Client: The site I'm interested in has a phenylalanine set between glycines on a loop. It belongs to a head-tail adaptor protein from Selenomonadaceae.

The target is MIIGKLNHRVTLLQYTVVSEDVGFGPQKDWAEVATVWAQVHAPKFQAVAAVGSGDAVIITQGITIRKREDVNKGWRVRLDGRLYNILHVDSSKPAQLTLTTKPVEVDT

My starting nanobody is QVQLVESGGGSVQAGGSLRLSCAASGVTSSIVRMGWFRQAPGKQREFVAAILGFSGNTYYADSVKGRFTITRDNAKNTMYLQMDSLKPEDTAVYYCNAARYTYGPTKLDYWGQGTQVTVSS

Predicted starting complex, target first:
Amino acid sequence: MIIGKLNHRVTLLQYTVVSEDVGFGPQKDWAEVATVWAQVHAPKFQAVAAVGSGDAVIITQGITIRKREDVNKGWRVRLDGRLYNILHVDSSKPAQLTLTTKPVEVDT
Amino acid sequence: QVQLVESGGGSVQAGGSLRLSCAASGVTSSIVRMGWFRQAPGKQREFVAAILGFSGNTYYADSVKGRFTITRDNAKNTMYLQMDSLKPEDTAVYYCNAARYTYGPTKLDYWGQGTQVTVSS
């Protein structure tokens, strides 16, 4: 356990059926599963190949929480009011999960 | 716990309109669905309309499509059912319903006390 490093609250969200036993069939939506303590890492910048003459950069946000068995790629994390898609779950360490995330883009 | 309080019921002539409100209080942050059901005397409770917690997508029973509109004001934790072009067969007690998750994937349903809607010919 990373004592003293888990100083943010994050909410884990799963895309799941939310309409069982209702008269309009099974429909999916985002459900809040748990709110947990997290360590928020510095953003990582990674160059990727781009079509044409330029390079592209993606920015990922690492988030570490205590180990749990239910969190998967495709879930979301809410941190400080913003939503992040979970791109990768690193479960290699016995006490923790490290989530590689990217902000959910909102075009409004 | 979640508490639901309905209001806005009453009597109206056929062709008229009413707006029902359902105020939610308590632990509301993980509500995944809110909705309206109704029960006429001697009949089973039937689904009327629902709105999903995150997406806001709406769903309606065939008998009310085009006449009823469900909306939600997230700032007030209040859901509304606008009922237009009312018919005598819409006469029923209308119940507000909410569903939320607790402790992992467990879902709980909550119900209001009901509000009477009467539509006369």

Consultant: That is the target's Phe24, beside strands bearing Val18 and Asp29. The nanobody initially meets it with Arg33, Phe47, Ala50, Leu52 and Tyr59, numbered sequentially rather than by an antibody scheme. Every structure and outcome here is a model's prediction, plausible but unmeasured.

Client: Would the S30G, G104L mutant hurt the binder's grip?

Consultant: No, it is predicted to improve it. Binder position 30, in CDR1, only grazes target Glu32 either way, and position 104, in CDR3, makes no lasting contact. The contacts don't explain the gain. This becomes the parent sequence.

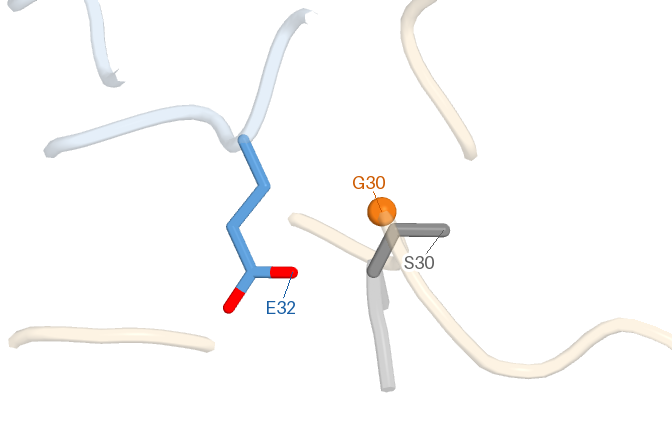
S30G near target Glu32, with the old side chain gray, the new orange and target residues blue. Only one of the repeated predictions is pictured each time, with dashes for its possible hydrogen bonds; some don't hold up in repeat predictions, and the text doesn't count them.

Client: Is A99R predicted to give a better binder?

Consultant: Yes, predicted better. Ala99 in CDR3 had no stable contact, whereas arginine reaches the target's Val18 backbone with a hydrogen bond and forms a salt bridge with Glu20. That probably outweighs binder Arg33 losing its Val18, Val22 and Phe24 contacts. Arg99 joins the parent sequence.

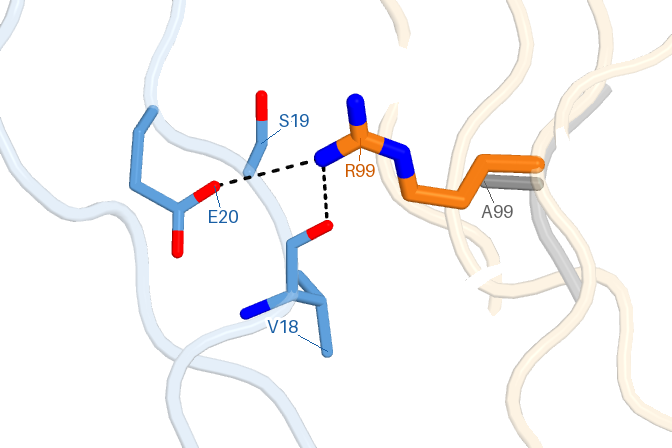
A99R with target Val18, Ser19 and Glu20.

Client: How would binding shift with R33Q, L52V, F54Q and Y103K?

Consultant: It would likely weaken greatly, and the model cannot place this mutant reliably. In the parent sequence, Arg33 pairs with target Asp21, Leu52 lies against Gln27 and Asp29, Phe54 against Leu13 and Trp30, and Tyr103 against Val33. Any of these replacements could be responsible.

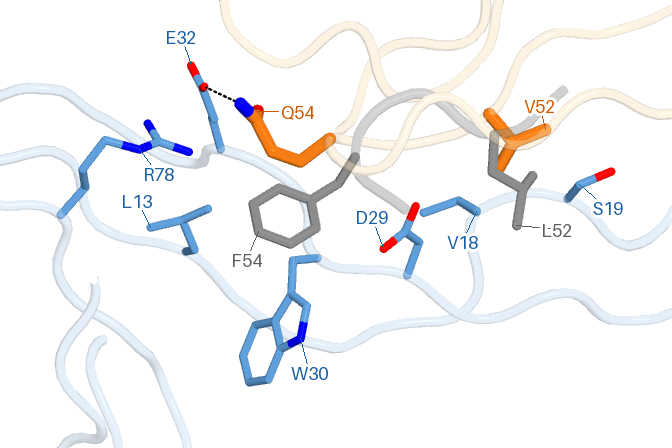
F54Q and L52V with target Leu13, Val18, Asp29 and Trp30.

Client: How do R33G, S55G, R99F and Y103N change affinity?

Consultant: They probably lower it sharply, leaving no dependable pose. They remove both arginines that pair with the target's acidic loop, the Ser55 hydroxyl that bonds to target Asp29, and the ring resting on target Val33.

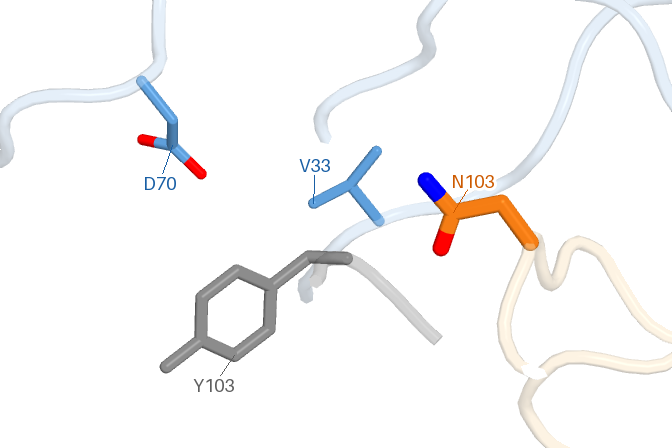
Y103N, overlaid on the parent sequence's pose, with target Val33 and Asp70.

Client: Do V32P, R33F, Y103G and K107V reduce affinity?

Consultant: Yes, predicted affinity falls steeply. Pro32 keeps valine's contacts with target Val18 and Ala31, but Phe33 leans on Ser19 without the Asp21 salt bridge, and Gly103 scarcely reaches Val33. Val107 loses lysine's bonds to Glu20 and the Val17 backbone. The blame can't be divided.

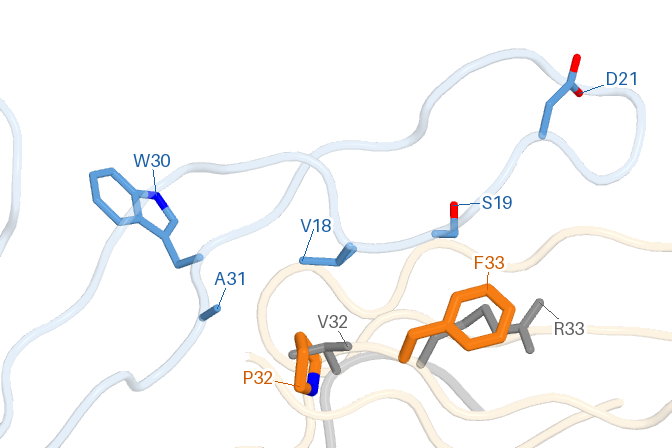
V32P and R33F with target Val18, Ser19, Asp21 and Ala31.

Client: Would S55G alone hurt the grip?

Consultant: Yes, it should weaken binding severely, with no convincing pose. Ser55 in CDR2 hydrogen-bonds to target Asp29 through both backbone and side chain. Glycine lacks the hydroxyl and may also loosen the loop.

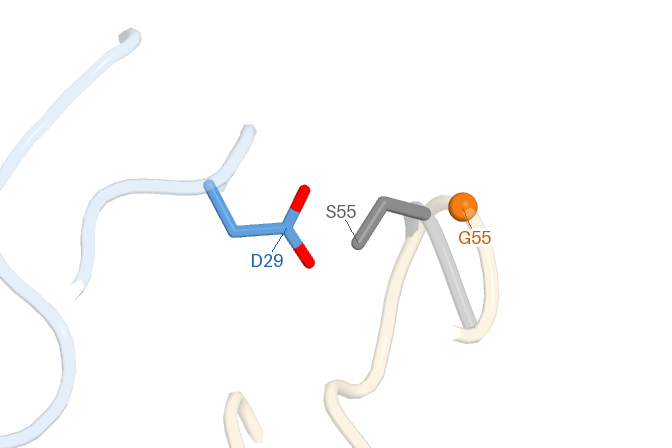
S55G, overlaid on the parent sequence's pose, with target Asp29.

Client: Is the R33A, L52Q mutant predicted to be better?

Consultant: No, predicted far worse, and its placement is uncertain. Alanine cannot pair with target Asp21, and glutamine puts a polar group where leucine lay against Gln27 and Asp29. Either could matter.

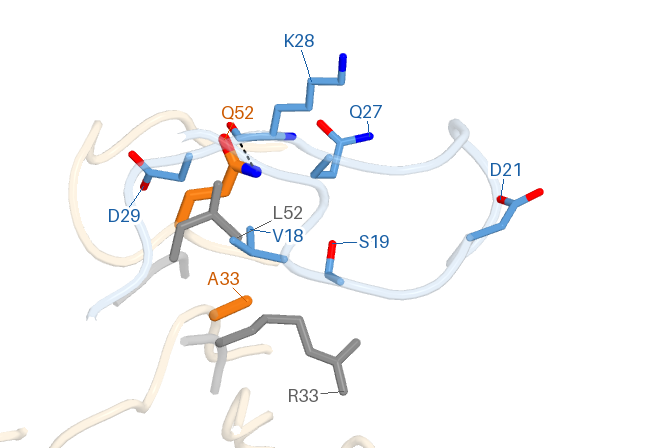
L52Q and R33A with target Asp21, Gln27 and Asp29.

Client: How would binding shift with Y59D?

Consultant: It would probably not shift. Tyr59 in CDR2 bonds to target Ser19 and Asp21 and rests against Phe24 and Gln27. Aspartate instead bonds to the Phe24 backbone, while binder Phe37 and Phe47 settle against Val22, perhaps compensating. The parent sequence keeps tyrosine.

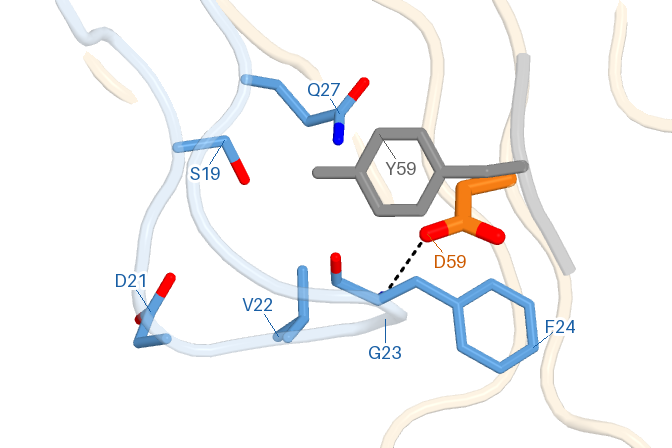
Y59D with target Ser19, Asp21, Phe24 and Gln27.

Client: How do V32W, G53T, S55G and R99G change affinity?

Consultant: They probably lower it drastically, and no reliable pose emerges. Larger residues replace Val32, against target Val18 and Ala31, and Gly53, near Asp29, while Arg99's bonds go. S55G was already very damaging alone, so the others can't be judged.

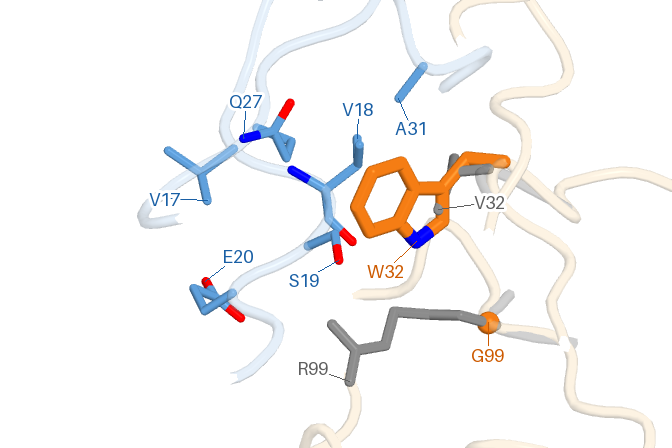
V32W and R99G, overlaid on the parent sequence's pose, with target Val18, Glu20 and Ala31.

Client: Does S55K reduce affinity?

Consultant: Yes, it is expected to drop a long way. Lysine keeps the backbone bond to target Asp29 and reaches Tyr15, but loses serine's side-chain bond to Asp29. Since glycine also fared badly, that short hydroxyl seems to matter more than an opposite charge.

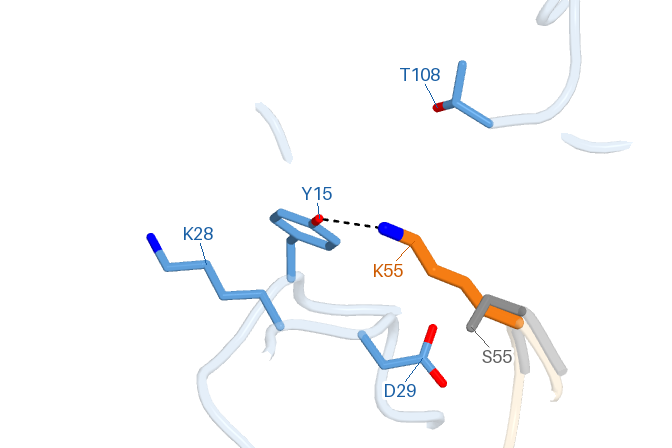
S55K with target Tyr15, Lys28 and Asp29.

Client: Would Y103P, P105L, K107L and L108E hurt the grip?

Consultant: No, the model expects them to improve it. In CDR3, Pro103 largely lets go of target Val33, and Leu105 takes over there. Leu107 trades lysine's Val17 and Glu20 bonds for packing on Val18, while position 108 still makes no lasting contact. Binder Tyr101 gains Gln14 and Val33. Covering these valines may help, though no replacement is isolated. All four enter the parent sequence.

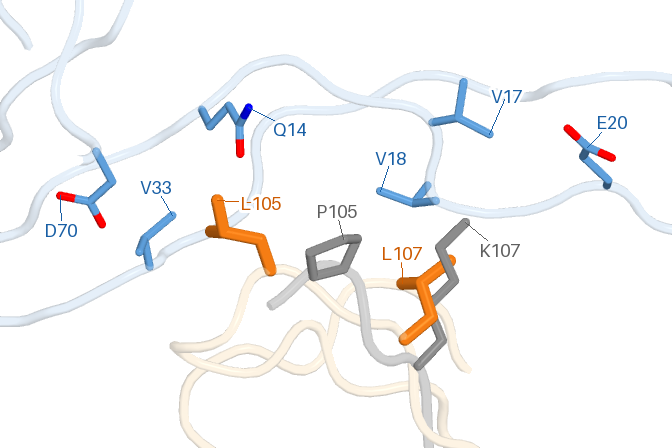
K107L and P105L with target Val17, Val18, Glu20 and Val33.

Client: Is G53S predicted to be better?

Consultant: No, predicted comparable. Either residue at this CDR2 position only brushes target Asp29, so serine apparently fits without adding anything. Glycine stays.

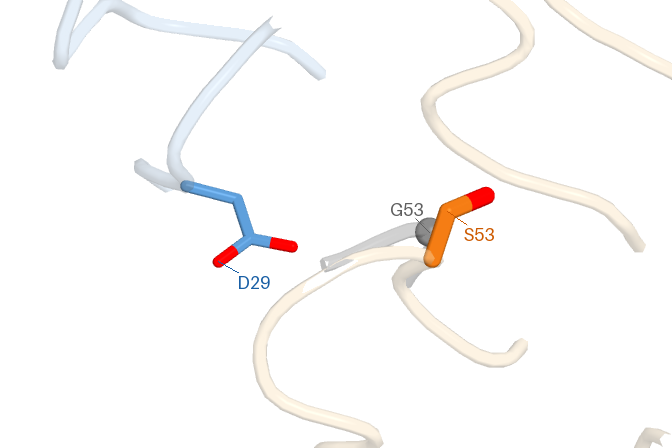
G53S with target Asp29.

Client: How would binding shift with L52V?

Consultant: It would likely weaken greatly, with no trustworthy pose. Leu52 in CDR2 rests on target Asp29. Valine is shorter and branches closer to the backbone, so it may fit that surface poorly.

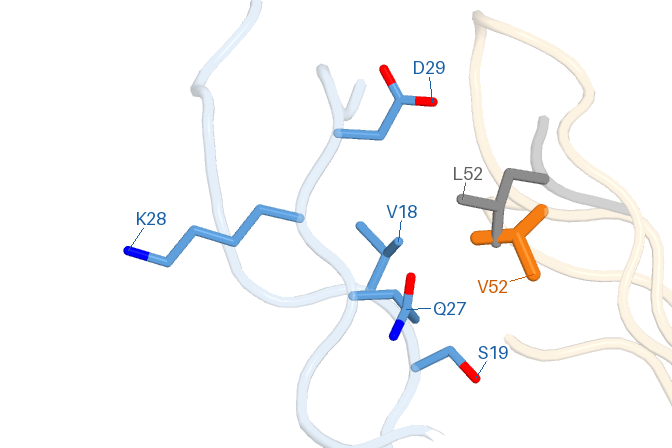
L52V with target Val18, Gln27 and Asp29.

Client: How does R99D change affinity?

Consultant: It probably lowers it sharply. In this parent sequence, Arg99's contact is its hydrogen bond to the target's Val18 backbone. Aspartate hardly reaches Val18 and brings negative charge near Glu20 and Asp21, which may repel it.

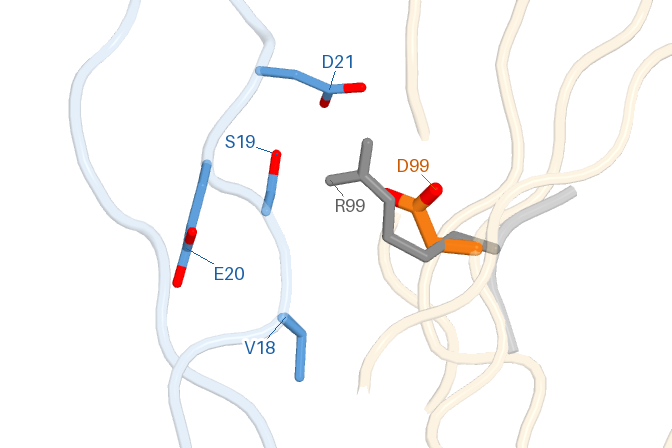
R99D with target Val18, Glu20 and Asp21.

Client: Does L52I reduce affinity?

Consultant: Yes, predicted affinity decreases, though less than with valine. Isoleucine keeps target Asp29 and adds Val18, so lost contacts aren't the explanation. Both replacements branch at the beta carbon, suggesting that leucine's shape matters.

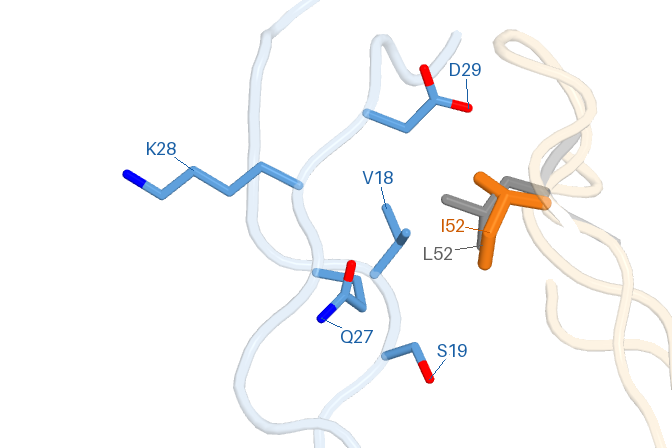
L52I with target Val18, Gln27 and Asp29.

Client: Would G30F, L52D, S55F and Y59L hurt the grip?

Consultant: Yes, they should weaken binding severely, and the pose is unresolved. Asp52 puts like charge beside target Asp29, while Phe55 and Leu59 lack the hydroxyls that bonded to Asp29, Ser19 and Asp21. Phe30 adds bulk near Glu32. Their separate effects are unknown.

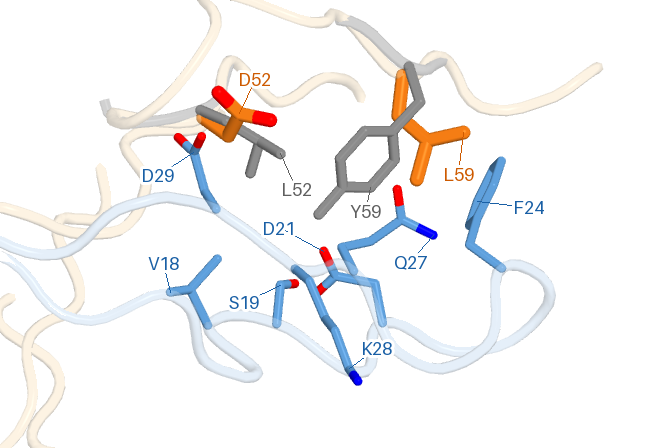
Y59L and L52D, overlaid on the parent sequence's pose, with target Ser19, Asp21, Phe24 and Asp29.

Client: Is G30S predicted to be better?

Consultant: No, predicted comparable, so glycine stays. The faint contact with target Glu32 disappears, and binder Arg33 gains packing on Ser19. This hints that G104L drove the earlier gain, although the surrounding sequence has since changed.

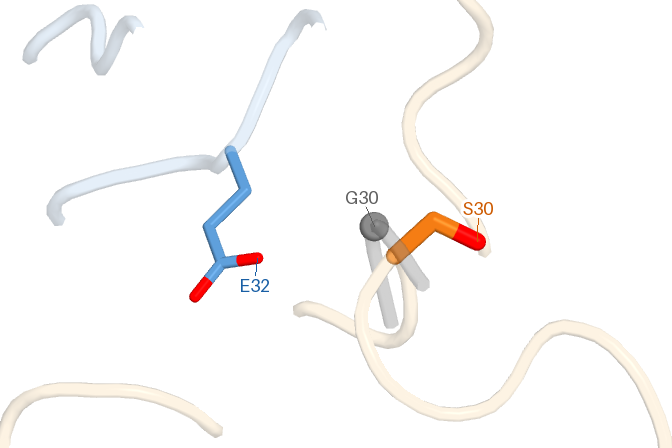
G30S with target Glu32.

Client: Which design comes out best, and what does this target want?

Consultant: The best carries S30G, A99R, Y103P, G104L, P105L, K107L and L108E. It is predicted to bind far better than the start, with a confidently modelled interface.

Its sequence is QVQLVESGGGSVQAGGSLRLSCAASGVTSGIVRMGWFRQAPGKQREFVAAILGFSGNTYYADSVKGRFTITRDNAKNTMYLQMDSLKPEDTAVYYCNARRYTPLLTLEDYWGQGTQVTVSS

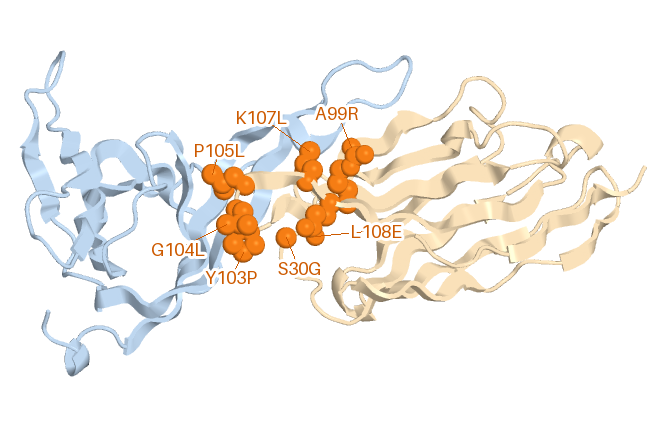
The final complex, with the target pale blue, the binder pale orange and side chains that differ from the start as orange spheres.

Consultant: The predictions favor leucine at binder position 52 and serine at 55, both against target Asp29, and arginine at 99, reaching the Val18 backbone beside the acidic loop. They also favor hydrophobic CDR3 side chains, with Tyr101 and Leu105 on Val33 and Leu107 on Val18, though that evidence comes from a combined change.

Binder Arg33 pairs with Asp21, Phe54 covers Leu13, Trp30 and Leu83, Val32 meets Val18 and Ala31, and Phe47 meets Phe24. These are worth keeping, but none is tested alone. Position 59 accepts tyrosine or aspartate, and 30 and 53 accept glycine or serine. The predictions argue against beta-branched residues at 52, glycine or lysine at 55, and negative charge at 99.